# Fitting a nanobody to a tetratricopeptide repeat protein

This site on a tetratricopeptide repeat protein poses a mixed chemical problem: its helices and loop place nonpolar side chains among acidic and basic ones. A binder must cover the greasy surface without burying unpartnered charges.

Target: MSEFTAYAIDVASVNHEGVGTSIDGVLIDPNTLRPFINDEQAADRSMANGTPTDQVVIHMARGELALAGNLIAESRFEDPTNAHLRVLDTELTRLQGDFDRAINRLRKLVDEFSGTYYEPLMQHHLGMSFFAKGDYKAAVTRFRTALEQRQQMGSSQHLLNASAGCLRLAEERAQN

Starting nanobody: EVQLVESGGGLVQAGGSLRLSCVASGIDISNDMMAWYRQPPGNERDWVATIYLDRTKYADSVKGRFTVSRDNAKNTLYLQMNSLEPEDTATYYCWDWDETIWGQGTLVTVSS

The two are predicted to dock like this:
């Protein structure tokens, strides 16, 4: 099963280097929740060997948002109902700084995928957009929901760690 | 409320042209993946064209004859239909992939 090839936050641990992802060479910055490259050679291998969704995330991590957008567009033309691509589109919107638009799209995705296998993914990324906007209490709610759903579904340990890590980061921000 | 309203349909003779409009309200569609679909009488909806940012894609049956475009200032999606054939007779719908909403449709009838 290759559902782990999409942009899913895979955290081995939350630490000073960042929050892990399922893409070798890519971490998430714990202060901004933006992807970045922590190992260029690993990222080059991931780019060469990865799926289009892996390649989108690597472009985002390099700050190549126009290239990410082009690849998202081509991929969506080929598979317009793909849930991971629709989430990546909202991630691009978040990285471009349009947090309200990303949030609005993700709320609709949560509603559309409510009760399905994909809902925790949508909840988690909704939390990321609230976090980027500085609405840390809303982010806490979304990350907690995602974590609880992933626990109920028996999701992989790295998905559980991703939601738990982001929840902890949001809780720390909400106390200030 | 997000709403898509199509217009510009009507009766046209084969070889003629029409321009369809889809006006969006309640949301800015400038960065959305937008599409036109059509439903011939008694058939399923068929994909016609998609636009995302400055990129477009077309069904083979309309390629070269139809052009999808968008006017972001008017929050409006267009479908320019040239060299119309009786087989193009259908109700035409706009669809927003990001909002997951259809318009109500506009009927195009192409007489031979």
């Amino acid at each position: 099963m290759s559902e782990f090839t999409a942009y899913a936050i895979d955290v081995a641990s939350v630490n000073h280097e960042g929050v892990g992802t399922s893409i070798d060479g890519v971490l998430i910055d714990p202060n901004t929740l933006r992807p970045f490259i922590n190992d260029e050679q690993a990222a080059d291998r991931s780019m060469a060997n990865g799926t289009p969704t892996d390649q989108v995330v690597i472009h985002m991590a390099r700050g190549e948002l126009a290239l990410a957008g082009n690849l998202i567009a081509e991929s969506r033309f080929e598979d317009p109902t793909n849930a991971h691509l629709r989430v990546l589109d909202t991630e691009l919107t978040r990285l471009q700084g349009d947090f309200d638009r990303a949030i609005n799209r993700l709320r609709k995705l949560v509603d559309e995928f409510s009760g399905t296998y994909y809902e925790p993914l949508m909840q988690h990324h909704l939390g990321m957009s609230f976090f980027a906007k500085g609405d840390y209490k809303a982010a806490v709610t979304r990350f907690r929901t995602a974590l609880e759903q992933r626990q109920q579904m028996g999701s992989s340990q790295h998905l559980l760690n991703a939601s738990a890590g982001c929840l902890r980061l949001a809780e720390e921000r909400a106390q200030n | 409320e997000v709403q898509l309203v199509e217009s510009g349909g009507g009766l046209v003779q084969a070889g003629g042209s029409l321009r369809l409009s889809c006006v969006a309200s309640g949301i800015d569609i400038s960065n959305d993946m937008m599409a036109w679909y059509r439903q011939p009488p008694g058939n399923e909806r068929d994909w016609v064209a998609t636009i995302y940012l400055d990129r477009t894609k077309y069904a083979d049956s309309v390629k070269g004859r139809f052009t999808v475009s968008r006017d972001n200032a008017k929050n409006t999606l267009y479908l320019q239909m040239n060299s119309l054939e009786p087989e193009d007779t259908a109700t035409y719908y706009c669809w927003d992939w990001d909002e997951t909403i259809w318009g109500q449709g506009t009927l195009v009838t192409v007489s031979s």

Every structure and effect here comes from computer prediction, not measurement. Numbering is sequential along each chain, not an antibody scheme. Replacements are made in the binder, and each candidate is compared with the working design, the best so far.

## Candidate 1

Asn31→Asp + Trp97→Phe: good idea or bad idea? Asn31 grazes target Arg101 and Arg105. Trp97, in CDR3, rests on target Pro80 and Thr81, its backbone hydrogen-bonding to Arg86.

Prediction: Bad idea; modelled binding drops. No reliable pose emerges, so contacts cannot explain why.

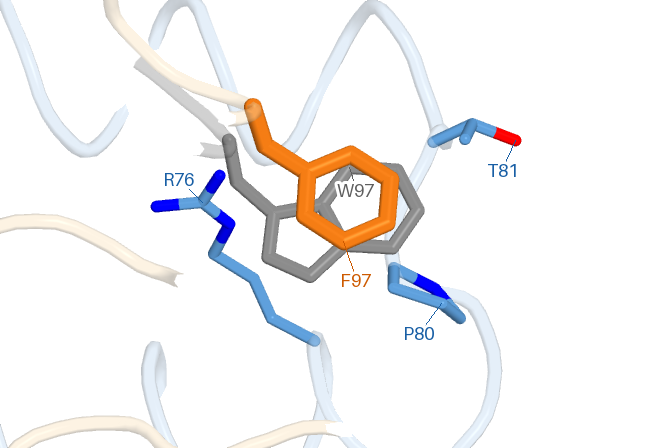
Trp97→Phe near target Arg76, Pro80 and Thr81, with the old side chain gray, the new orange and target residues blue. Here and below, any dashes link polar atoms that lie close in one sampled model; the discussion ignores those that don't recur across predictions.

## Candidate 2

True or false: Tyr52→Asn + Thr56→Trp would boost predicted affinity. In CDR2, Tyr52 lies against target Ala73 and Phe77 and hydrogen-bonds to Asp89; Thr56 makes no lasting contact.

Prediction: True, and both replacements are kept. Asn52 retains the packing without the hydrogen bond, Trp56 brushes target Phe77, and binder Glu99 gains a salt bridge to target Arg101. Shedding bulk at 52 may let the loops settle differently.

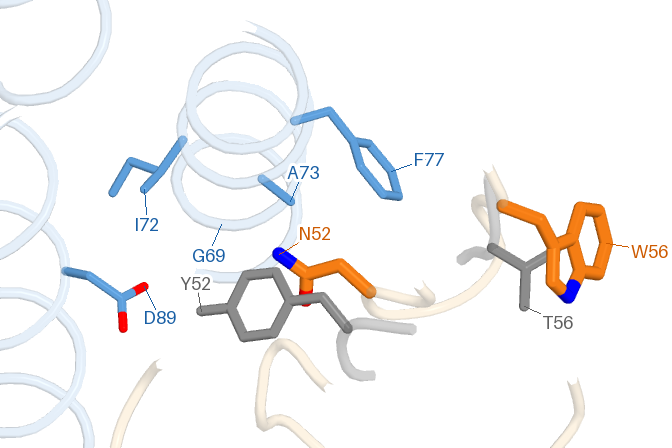
Tyr52→Asn + Thr56→Trp near target Ala73, Phe77 and Asp89.

## Candidate 3

What follows from Met33→Phe + Leu53→Arg? Met33, in CDR1, contacts target Arg76 and Pro80; Leu53 skims target Gly69, Asn70 and Ala73.

Prediction: Probably weaker engagement. Phe33 adds contact with target Phe77, while Arg53 meets only target Gly69. An unpartnered charge may be the cost.

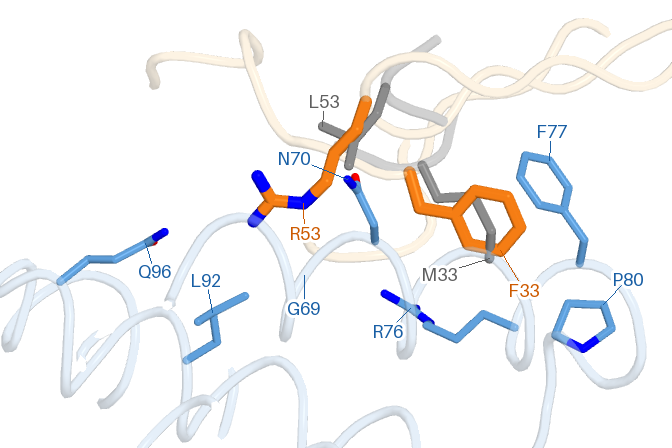
Met33→Phe + Leu53→Arg near target Gly69, Arg76, Phe77 and Pro80.

## Candidate 4

Suppose someone swaps in Ile51→Met + Asn52→Val. Is that an upgrade? Ile51 grazes target Phe77; Asn52 sits against it and Ala73.

Prediction: Yes, a computed upgrade, and both carry forward. Met51 makes no stable contact, Val52 keeps the packing, and binder Leu53 settles against target Asn70. Valine plausibly suits this nonpolar patch better than an amide lacking a partner.

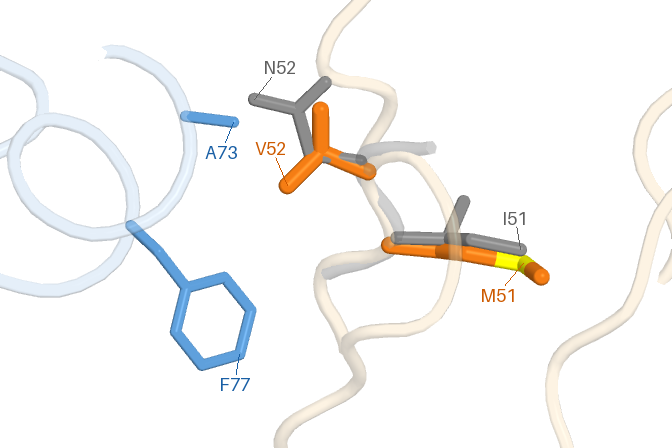
Ile51→Met + Asn52→Val near target Ala73 and Phe77.

## Candidate 5

Should Leu53→Arg + Trp97→Phe be considered a downgrade? Leu53 leans on target Asn70, and Trp97 on target Pro80 and Thr81.

Prediction: Yes, a modelled downgrade. Arg53 contacts target Gly69 and hydrogen-bonds to Asn70 but finds no acid. Phe97 only skims target Arg76 and Pro80, suggesting the smaller ring lacks tryptophan's reach.

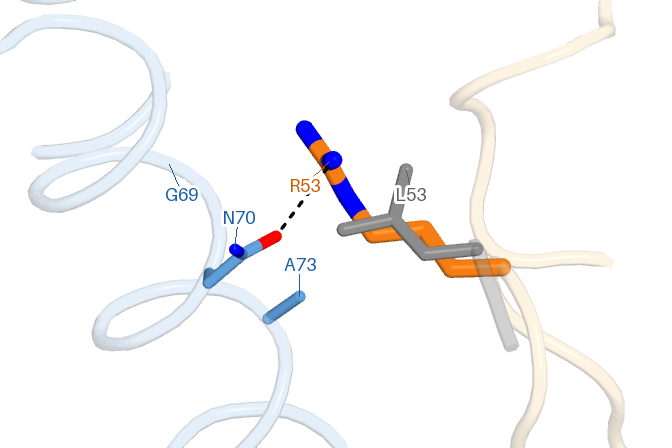
Leu53→Arg near target Gly69, Asn70 and Ala73.

## Candidate 6

True or false: Val52→Asn + Leu53→Arg + Trp97→Phe would favor predicted binding. Val52 covers target Ala73 and Phe77, Leu53 target Asn70, and Trp97 target Pro80 and Thr81.

Prediction: False; it is expected to disfavor binding. Asn52 keeps valine's contacts, Arg53 lies against target Gly69 and Ala73, and Phe97 just grazes target Arg76. Lost tryptophan packing is again a suspect.

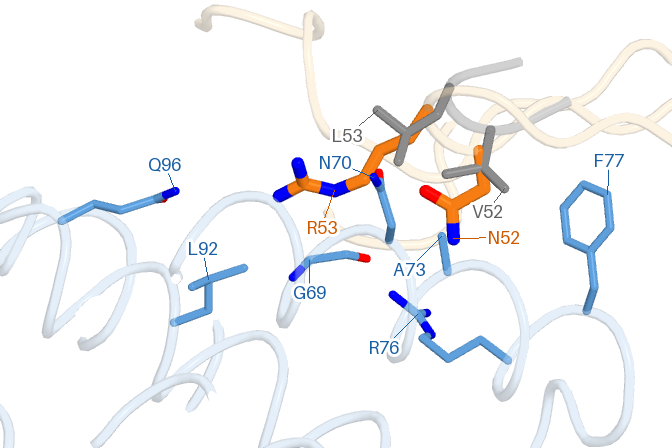
Val52→Asn + Leu53→Arg near target Gly69, Ala73 and Phe77.

## Candidate 7

Arg55→Glu + Glu99→Asp + Thr100→Gln: good idea or bad? Arg55 contacts target Phe77 and pairs with Glu74. Glu99 forms salt bridges with target Arg101 and Lys108; Thr100 brushes target Arg86 and Lys108.

Prediction: Bad idea; computed binding drops sharply. Glu55 puts negative charge beside target Glu74, the shorter Asp99 retains only target Lys108, and Gln100 stays peripheral. Repulsion and lost pairing probably combine.

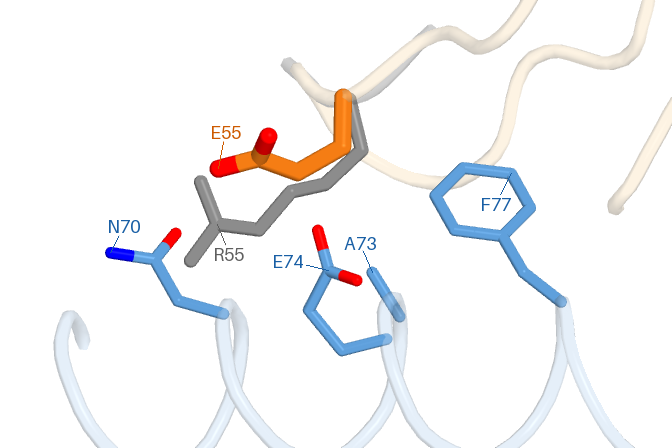
Arg55→Glu near target Glu74 and Phe77, with the old binder overlaid on the new pose.

## Candidate 8

True or false: Arg55→Lys + Asp98→Ser + Thr100→Ile would raise predicted affinity. Arg55 pairs with target Glu74. Asp98 bridges target Arg76 and Arg105, close to the like-charged Asp89. Thr100 grazes target Arg86 and Lys108.

Prediction: False; expected affinity falls. Ser98 hydrogen-bonds to target Asp89, and Ile100 contacts target Lys108 and Leu109. However, the salt bridges from binder positions 55, 98 and 99 vanish, which likely outweighs those gains.

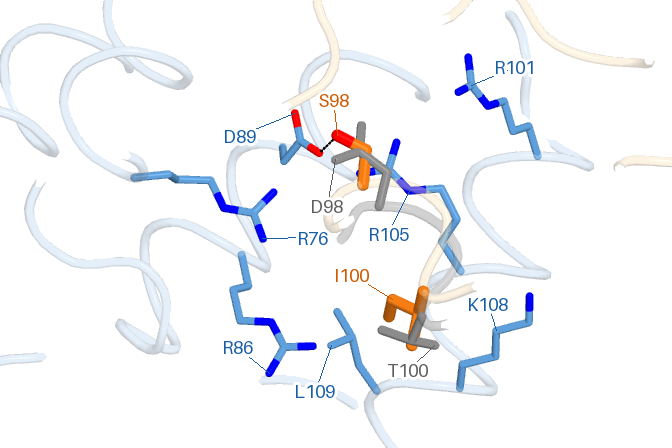
Asp98→Ser + Thr100→Ile near target Arg76, Asp89, Arg105 and Lys108.

## Candidate 9

What does Asp28→Thr + Leu53→Arg do to engagement? Asp28, in CDR1, now only brushes target Arg101; Leu53 rests on target Asn70.

Prediction: Probably stronger engagement, and both join the working design. Thr28 makes a backbone hydrogen bond with target Arg101. Arg53 now forms a salt bridge with target Asp89, hydrogen-bonds to its backbone and to Thr93 and Gln96, and lies along Gly69 and Leu92. Arginine seems to pay when its charged tip finds partners, though Thr28 may share the credit.

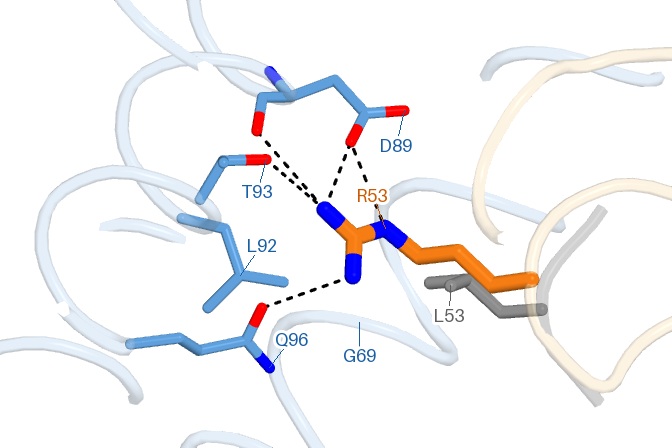
Leu53→Arg near target Asp89, Leu92, Thr93 and Gln96, with the old binder overlaid on the new pose.

## Candidate 10

Would Thr50→Phe + Val52→Asn + Trp97→Phe be an upgrade? Thr50, in CDR2, touches target Phe77; Val52 touches target Ala73 and Phe77, and Trp97 target Pro80.

Prediction: No, a large computed downgrade. The pose is too uncertain to reveal a cause.

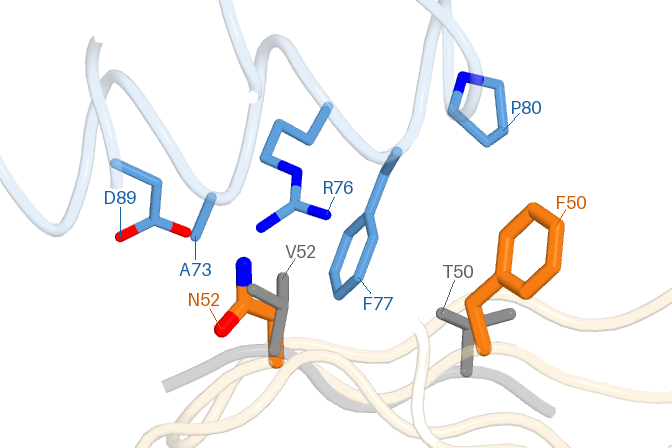
Thr50→Phe + Val52→Asn near target Ala73, Phe77 and Pro80.

## Candidate 11

Is Thr50→Phe + Val52→Asn alone a downgrade? Both existing side chains lean on target Phe77, and Val52 also on Ala73.

Prediction: Yes, a large modelled downgrade, even with Trp97 intact. The packing persists and Asn52 hydrogen-bonds to target Asp89, but binder Arg53 leaves target Gly69 and binder Asp98 loses its backbone bond to target Arg86. These small changes hardly explain the drop.

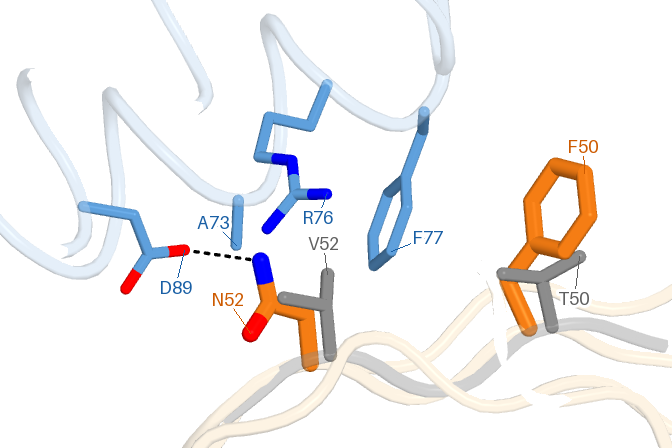
Thr50→Phe + Val52→Asn near target Ala73, Phe77 and Asp89.

## Candidate 12

True or false: Thr28→Ser + Ile29→Val + Asp98→Lys would favor predicted binding. Thr28 makes a backbone bond with target Arg101, which Ile29 grazes. Asp98 pairs with target Arg76 and contacts Arg86 and Arg105.

Prediction: False; it is expected to disfavor binding strongly. No dependable pose forms, though lysine among target arginines suggests repulsion.

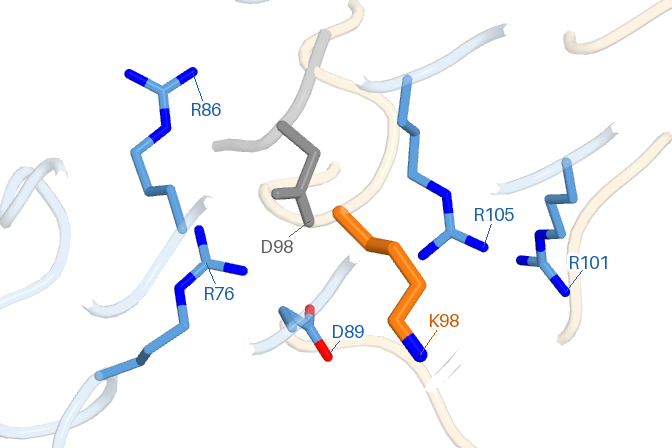
Asp98→Lys near target Arg76, Arg86 and Arg105.

## Candidate 13

Met33→Phe + Trp97→Phe: good idea or bad? Met33 spans target Arg76, Phe77 and Pro80; Trp97 also meets Pro80.

Prediction: Bad idea; modelled binding falls steeply. Phe33 keeps only target Arg76 and Phe77, and Phe97 has no persistent contact. Leaving target Pro80 uncovered may be costly.

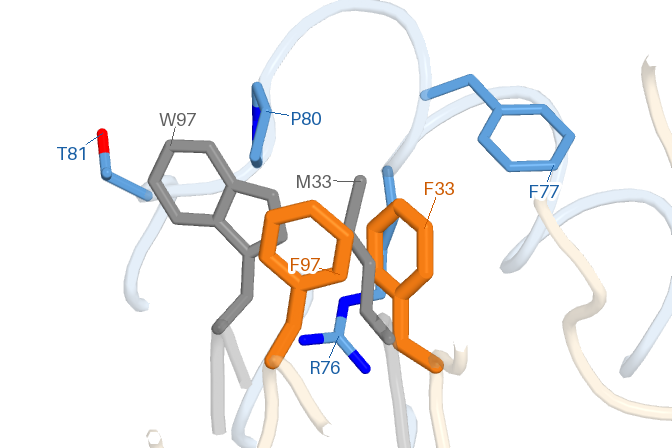
Met33→Phe + Trp97→Phe near target Arg76, Phe77 and Pro80.

## Candidate 14

True or false: Ser30→Gln + Arg55→Phe + Asp98→Pro would boost predicted affinity. Ser30 skims target Arg101; Arg55 pairs with target Glu74, and Asp98 with target Arg76.

Prediction: False; expected affinity plunges, with no trustworthy pose. Neither phenylalanine nor proline can form a salt bridge, a plausible cause.

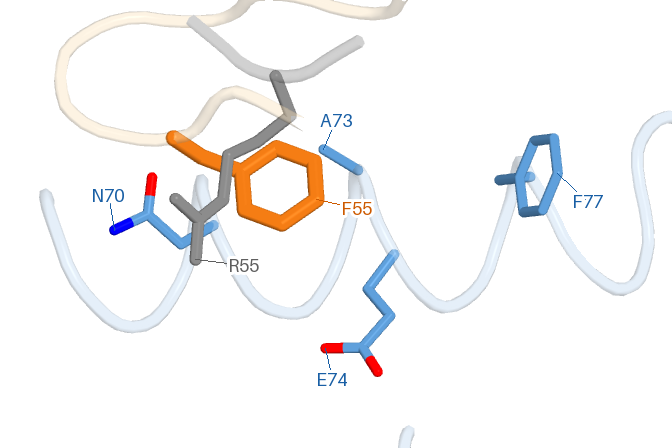
Arg55→Phe near target Asn70, Glu74 and Phe77.

## Candidate 15

What follows from Val52→His + Arg55→Lys? Both existing residues contact target Ala73 and Phe77; Arg55 also meets Asn70 and pairs with Glu74.

Prediction: Probably much weaker engagement. His52 keeps the packing, but Lys55 touches target Glu74 and Phe77 without a salt bridge, and binder Asp32 loses its pairing with target Arg105. Positive charge alone seems insufficient at 55, though histidine may also hurt.

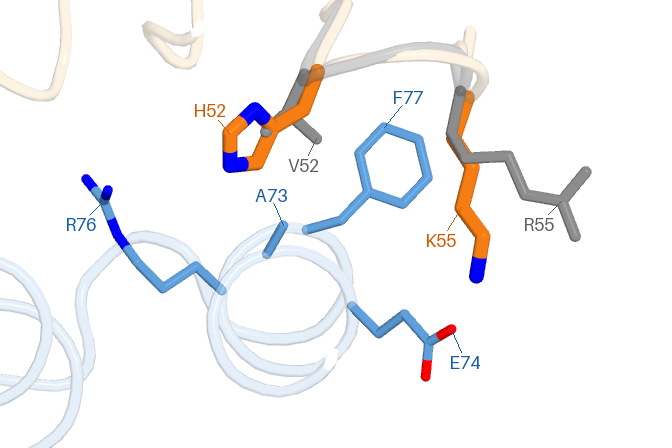
Val52→His + Arg55→Lys near target Ala73, Glu74 and Phe77, with the old binder overlaid on the new pose.

## Candidate 16

Suppose someone swaps in Met33→Phe + Thr50→Phe + Val52→Asn. Is that an upgrade? All three existing residues contact target Phe77; Met33 also reaches Arg76 and Pro80, and Val52 Ala73.

Prediction: Yes, a computed upgrade, and all three stay. Phe33 keeps methionine's contacts, Phe50 covers target Phe77 and now Pro80, and Asn52 hydrogen-bonds to target Asp89. Only Phe33 separates this from candidate 11, so it makes the difference here, perhaps by helping seat Phe50.

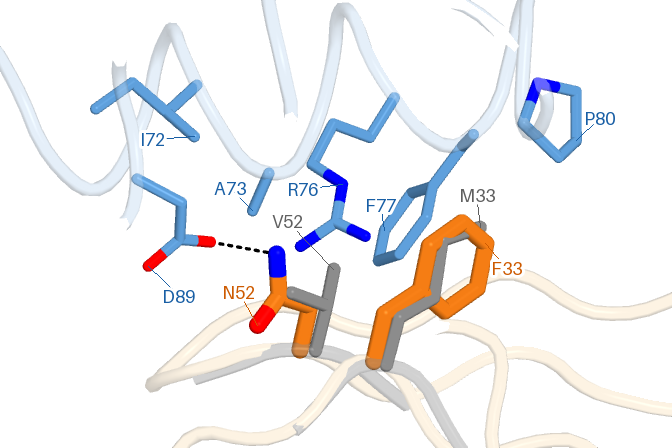
Met33→Phe + Val52→Asn near target Arg76, Phe77, Pro80 and Asp89.

## What this target wants

Candidate 16 is the best overall, with a confidently modelled interface and far better predicted binding than the start.

Final nanobody: EVQLVESGGGLVQAGGSLRLSCVASGITISNDFMAWYRQPPGNERDWVAFMNRDRWKYADSVKGRFTVSRDNAKNTLYLQMNSLEPEDTATYYCWDWDETIWGQGTLVTVSS

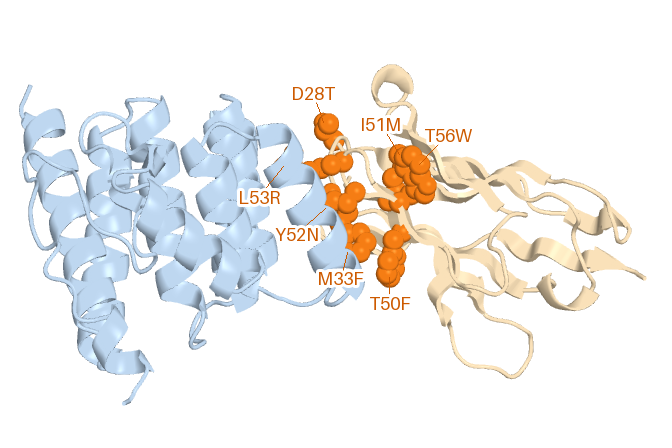
The final complex, with the target pale blue, the binder pale orange and side chains that differ from the start as orange spheres.

The predictions favor an aromatic cover over target Phe77 and Pro80, built from binder Phe33 and Phe50 together, with Trp97 on target Pro80 and Thr81. A compact residue suits binder position 52: valine or asparagine, depending on its neighbors.

Around this core, they favor matched charges. Binder Arg53 pairs with target Asp89, and binder Arg55 with target Glu74. The binder's acids meet the basic side: Asp32 with target Arg101 and Arg105, Asp98 with target Arg76 and Arg105, and Glu99 with target Lys108.

They argue against shrinking Trp97, replacing Arg55 even with lysine, removing the acid at 98, or adding Phe50 and Asn52 without Phe33. Replacements were always tried in groups, so most single-position lessons remain inferences.